# Side-chain replacements in a minibinder against a PadR-domain protein

The target is a transcription regulator PadR N-terminal domain-containing protein from Bacteroidetes bacterium CG12_big_fil_rev_8_21_14_0_65_60_17.

Target sequence: MSTKSLTGASITAVILSILQNGDSYGYDIISQVRERSGSQIEWKAGSLYPVMHRMQTNGWIEDYWLEPEGERRRRYYRITEKGRTALAQERQKWMMFHNILVGLWGDTGPVPEAS

Starting binder sequence: SEEERKFLYYVEVFRYFYVDDDEEKRKLKKVAAALFAKIKKGEISYREAIRKLFRSFGLPEDEFDLFIDV

Structure prediction before any mutation:
């Protein structure tokens, strides 16, 4: 599944969620998505660039340069307060659609159970 | 040409993700110009040119594999 097969809102929410868990850089973001999707989603930097650039223009993320010990210097990204607000709104929408779909499927879908 | 357009696009993507200071920007300008000239002559593809760009900055092959579409 390529980056182009997902909506911009979906891609944005994934990136913001990754960054909410910790600052990261482009290659690492791509790697995390691939791992979490069981290699079903393989983003490429060329497809990720327009999304990240727009998120930066919107003020949802910001960048800085960091050279961790024993590693090359990389452009890191972090989520901003605006980004946290945008993510919260997007999560609310996804949870609403998730609940609607689960109800229509007529079964206990992938919704986590307390017991 | 299509090769030239794709090369220039991926140079901009490379600049965005990997290039910080003025020294690196100057290096990118020089290396990209040389590679672009080879593309214009039909000597290499844009994909091979971007691979060479990664090598010139000491970046690993697995990051190149995730950088550009097949």

All structures and changes in binding described here were computed, not measured.

## 1. D20Q + D65Q

D20Q + D65Q left predicted binding essentially unchanged. In a binder loop, Gln20 traded aspartate's salt bridge with target Arg73 for a hydrogen bond, and still lay against target Trp65 without hydrogen bonding to it. Gln65, in helix 4, kept a backbone hydrogen bond to target Lys44, which needed no particular side chain. The starting binder remained the parent, the best design so far.

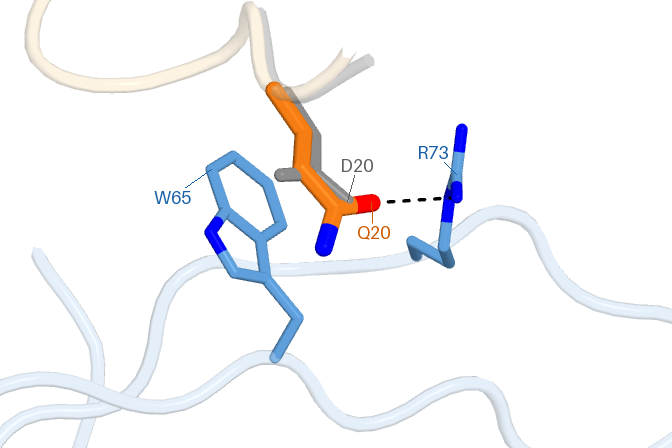
D20Q beside target Trp65 and Arg73, with the old side chain gray, the new one orange and target residues blue. Here and below, any dashes link polar atoms that lie close in one sampled model; the text counts only contacts that most of the models share.

## 2. R55K + L66D

With R55K + L66D, computed binding went up sharply. Position 55, in helix 3, had no lasting target contact before or after. In helix 4, Asp66 preserved leucine's packing against target Tyr27 and Ile30 and its backbone hydrogen bond to target Ala45, while adding salt bridges to target Arg34 and Lys44. Placing a carboxylate between these positive groups probably explained the gain, although it was not tested alone. This design became the parent.

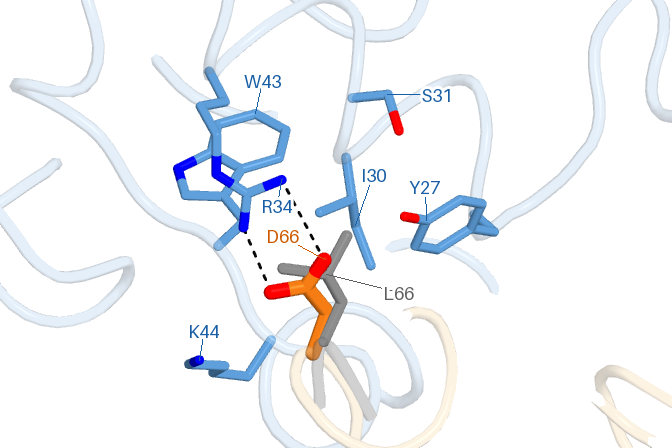
L66D among target Tyr27, Ile30, Arg34 and Lys44.

## 3. Y9K + Y18W + D20N + E63D

Y9K + Y18W + D20N + E63D was predicted to be very harmful. In the parent, Tyr9 of helix 1 had touched target Tyr49 and hydrogen bonded to the backbone of target Gly46, while Tyr18 only grazed the target. Binder Asp20 and Glu63 had formed salt bridges with target Arg73 and Arg74, respectively. The new design could not be placed reliably on the target, so the cause remained unresolved, and the parent stood.

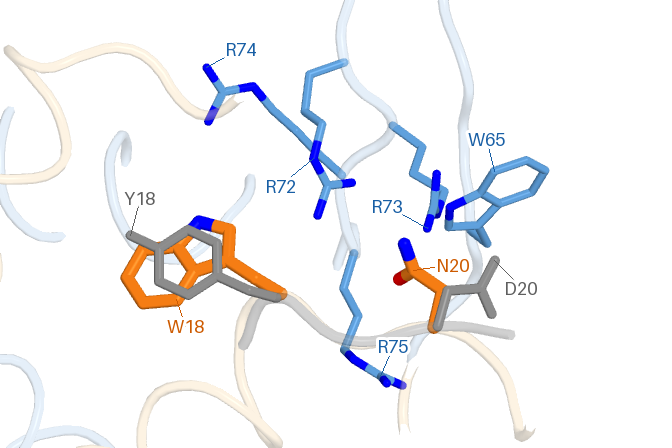
D20N and Y18W near target Trp65, Arg73 and Arg74.

## 4. E12K + D21P

Predicted binding was improved by E12K + D21P. Lys12, in helix 1, lost glutamate's hydrogen bond to target Tyr49 but still rested on its ring. Pro21 brushed target Trp65 and Arg75, where aspartate had made no steady contact. Proline may have stiffened the loop, but the contacts offered no clear explanation. Both replacements were carried forward.

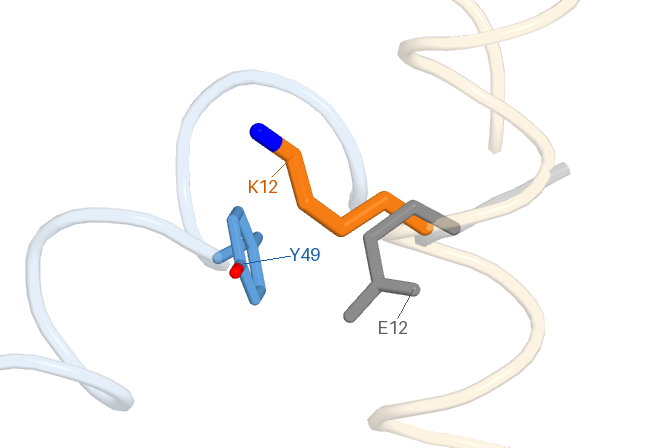
E12K next to target Tyr49.

## 5. V13A + D20E

V13A + D20E was expected to hurt binding. Val13, in helix 1, had covered target Ala45, Gly46 and Tyr49, whereas the smaller alanine reached only Tyr49. Glu20 retained the salt bridge to target Arg73 and added packing against it. Poorer filling at position 13 was a plausible cause, though binder Asp66 also lost its bridge to target Lys44. Neither replacement was kept.

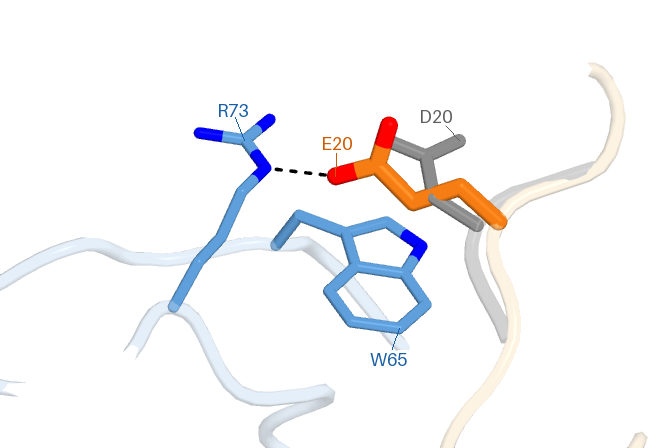
D20E with target Trp65 and Arg73.

## 6. D20Y + D66K

Computed binding went down steeply with D20Y + D66K. Tyr20 lay against target Trp65 and Arg73 but could not form a salt bridge. Lys66 kept the packing of Asp66, yet gave up its bridges to target Arg34 and Lys44 and brought a positive charge close to Arg34. Since neutral glutamine had been tolerated at position 20, the charge reversal seemed the likelier cause. The parent was retained.

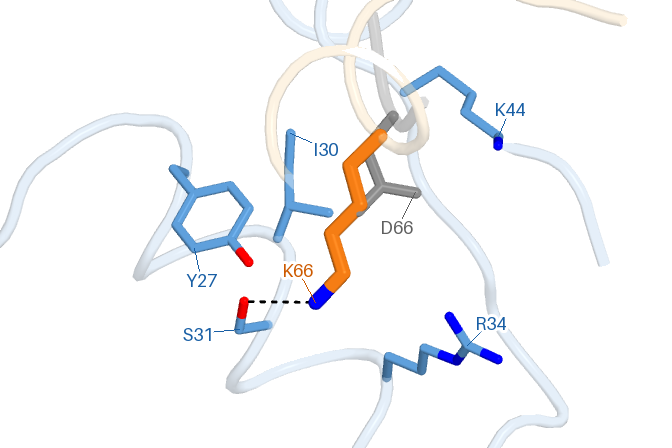
D66K facing target Tyr27, Ile30, Arg34 and Lys44.

## 7. D20E + D22G + D62R + V70N

D20E + D22G + D62R + V70N was predicted to be helpful. Glu20 again added packing to its salt bridge with target Arg73. In helix 4, Asp62 had only skimmed target Tyr27, while Arg62 packed against it and formed a hydrogen bond, despite lying near the like-charged target Arg34. Loop positions 22 and 70 made no stable target contact in either form. The longer side chains at 20 and 62 may have shared the credit, and this design became the parent.

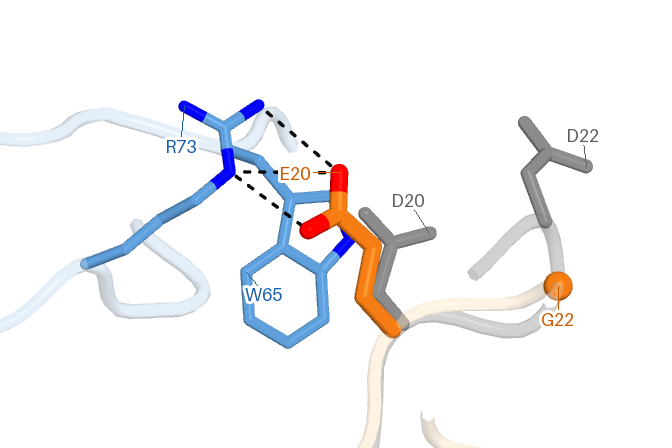
D20E and D22G, shown with target Trp65 and Arg73.

## 8. V19L + E20D

V19L + E20D reduced predicted binding. Loop residue Val19 had lightly touched target Trp65, whereas Leu19 made a backbone hydrogen bond to target Arg75. Asp20 kept the same partners as glutamate, including the bridge to target Arg73. Farther away, binder Asp69 stopped packing against target Ser47. These small shifts did not clearly explain the loss, and the parent stayed.

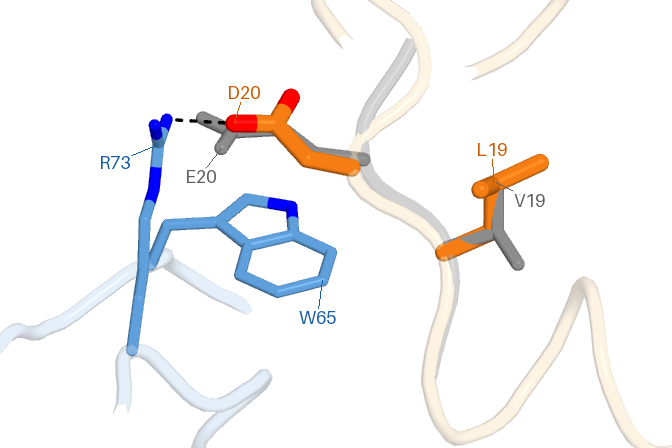
E20D and V19L near target Trp65 and Arg73.

## 9. V19D + E20D + L59F + D66E

V19D + E20D + L59F + D66E was expected to hurt binding considerably. Asp19 gained a backbone hydrogen bond to target Arg75, Asp20 lost packing against target Arg73, and loop residue Phe59 rested on target Arg72 as leucine had.

Glu66 still paired with target Arg34 but lost contact with target Ile30 and the bridge to Lys44. Binder Asp69 also left target Gly46 and Ser47. The longer acid may have fitted poorly at position 66, so charge alone was perhaps insufficient. The design was discarded.

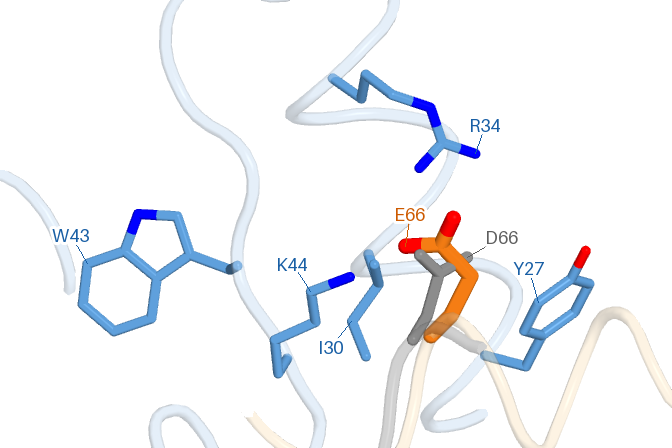
D66E alongside target Tyr27, Ile30, Arg34 and Lys44.

## 10. E20L + E63D

Predicted binding was greatly reduced by E20L + E63D. Leu20 preserved the packing but not the bridge to target Arg73. In helix 4, Asp63 still paired with target Arg74 but no longer lay against target Tyr27. The backbone hydrogen bond from binder Phe67 to target Ala45 also disappeared, suggesting that glutamate's length had helped seat this segment. The parent was kept.

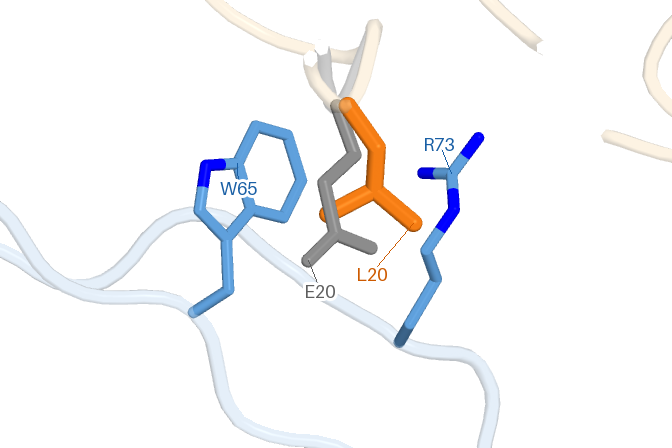
E20L against target Trp65 and Arg73.

## 11. Y16F + L59M + R62Q + D66S

Y16F + L59M + R62Q + D66S was predicted to be harmless, with no clear gain. In helix 1, Phe16 lost tyrosine's hydrogen bonds to target Met52 and Gln56 but kept its packing against target Tyr49, Met52, His53, Arg75 and Tyr77. The ring therefore seemed more important than the hydroxyl.

Met59 stayed on target Arg72. Gln62 lost the hydrogen bond to target Tyr27 but removed the like charge near Arg34. Ser66 gave up the salt bridges and the contact with target Ile30, yet hydrogen bonded to Arg34. Gains and losses may have cancelled, and the parent stood.

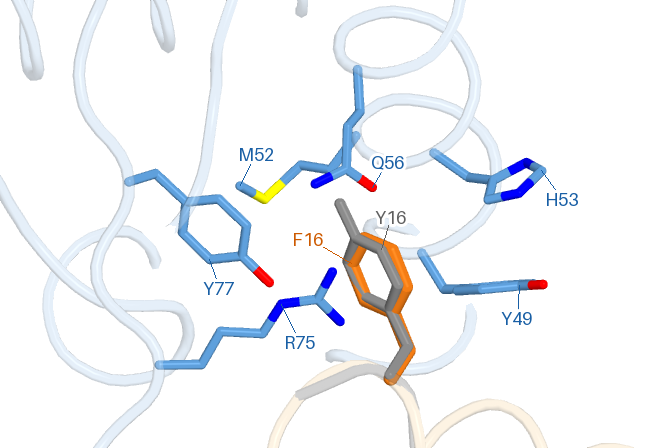
Y16F among target Tyr49, Met52, His53, Gln56, Arg75 and Tyr77.

## 12. E20D + D66L

With E20D + D66L, computed binding went down. Asp20 kept glutamate's contacts. Leu66 packed against target Tyr27, Ile30 and Glu42 but could not pair with Arg34 or Lys44. This mirrored design 2 and supported the inference that position 66 benefited from a short polar group. The replacements were dropped.

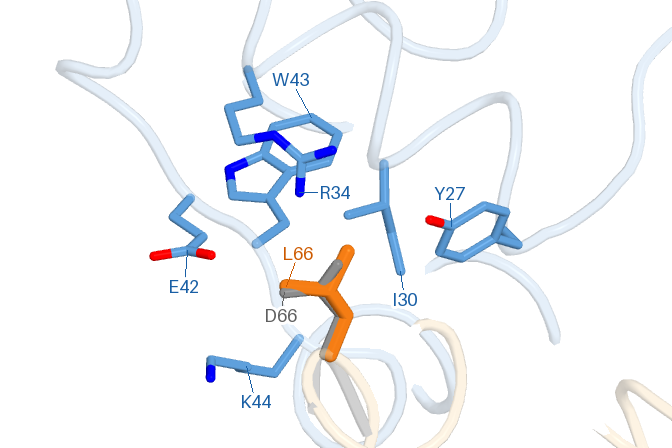
D66L near target Tyr27, Ile30, Arg34, Glu42 and Lys44.

## 13. E63W + I68A

E63W + I68A was predicted to be strongly harmful. Binder Trp63 spread over target Tyr25, Tyr27 and Arg74 but forfeited the salt bridge to Arg74. Loop position 68 only grazed target Lys44 with either side chain. Binder Asp66 and Asp69 lost contacts too, so the bulky ring may have unsettled the binder's C-terminal end. The parent remained.

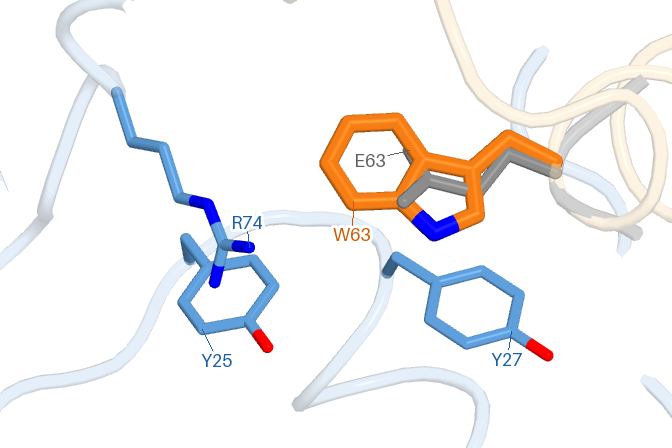
E63W against target Tyr25, Tyr27 and Arg74.

## 14. Y16W + E63L

Y16W + E63L lowered computed binding. Trp16 kept the aromatic packing and lost the same hydrogen bonds as Phe16. Leu63 still touched target Tyr27 but could not pair with target Arg74. Because those hydrogen bonds had seemed dispensable in design 11, the missing charge was a reasonable suspect, though tryptophan's bulk could also have mattered. Neither replacement was adopted.

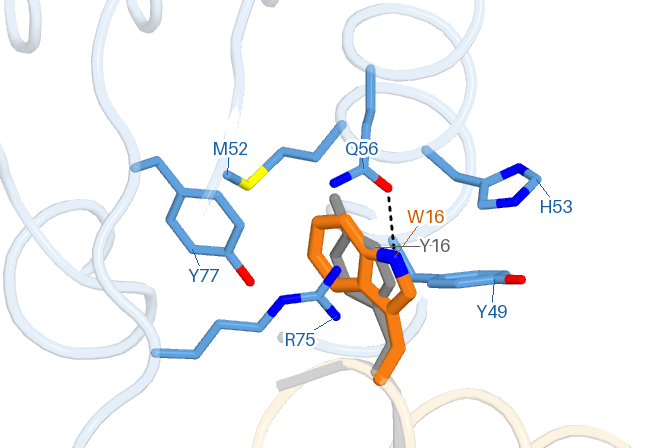
Y16W beside target Tyr49, Met52, His53, Gln56, Arg75 and Tyr77.

## 15. F17L + D69Q

Predicted binding fell markedly with F17L + D69Q. Phe17, in helix 1, had nestled among target Gly26, Ala45, Leu48, Tyr49, Met52 and Tyr77, while the smaller leucine made only glancing contacts. In the terminal loop, Gln69 lost aspartate's hydrogen bonds to target Ser47 and lay against target Lys44 instead. Either the underfilled pocket or the lost polar anchor could have been responsible. The parent was retained.

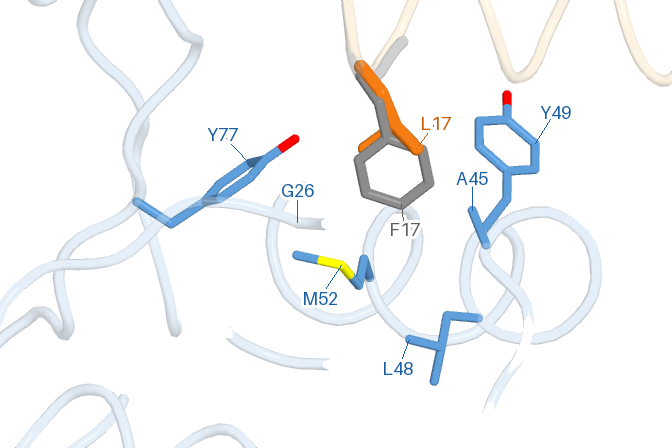
F17L among target Gly26, Ala45, Leu48, Tyr49, Met52 and Tyr77.

## 16. Y18H + I68V

Y18H + I68V was expected to hurt binding. Binder Tyr18 had brushed target Tyr27, Trp65 and Arg74, whereas histidine brushed only Trp65. Val68, like isoleucine, scarcely met target Lys44. Elsewhere, the binder lost backbone hydrogen bonds to target Ala45 and Arg72 and the bridge to Lys44. The smaller residues may have supported its shape less well, but their own contacts explained little. The parent stayed.

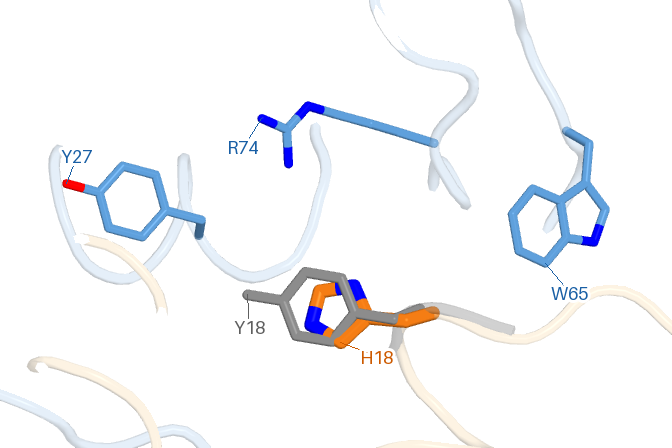
Y18H with target Tyr27, Trp65 and Arg74.

## The best design and what the target wanted

Design 7 was the best overall, with a confidently modelled interface and much better predicted binding than the start. It carried E12K + D20E + D21P + D22G + R55K + D62R + L66D + V70N.

Final binder sequence: SEEERKFLYYVKVFRYFYVEPGEEKRKLKKVAAALFAKIKKGEISYREAIRKLFKSFGLPEREFDDFIDN

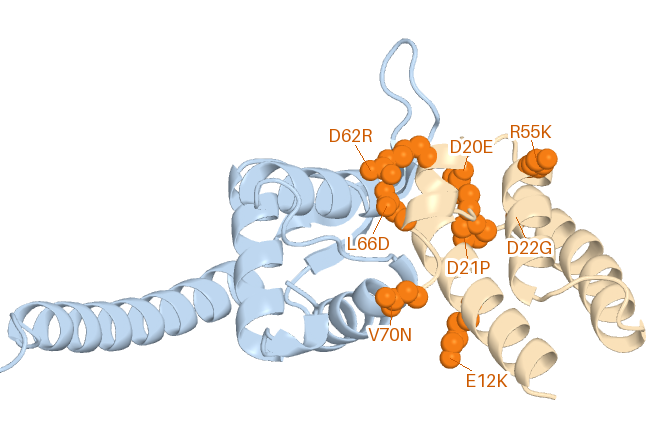
The final complex, with the target pale blue, the binder pale orange and side chains that differ from the start as orange spheres.

Because replacements came in groups, each preference below was an inference. On binder helix 1, the predictions favored keeping Tyr9, Val13, tyrosine or phenylalanine at 16, and Phe17, which together covered the surface around target Ala45, Gly46, Tyr49 and Met52.

Around that surface, they favored acids of suitable length. Binder Asp66 bridged target Arg34 and Lys44, with serine tolerated in one combination. Binder Glu63 spanned target Tyr27 and Arg74, and binder Asp69 hydrogen bonded to target Ser47. Binder Glu20 suited target Arg73, although its charge seemed less essential. Binder positions 65 to 67 also held target Lys44 to Gly46 through backbone hydrogen bonds.

The predictions argued against shrinking binder positions 13 or 17, replacing Glu63 with a shorter or nonpolar residue, and putting leucine, glutamate or a positive charge at position 66.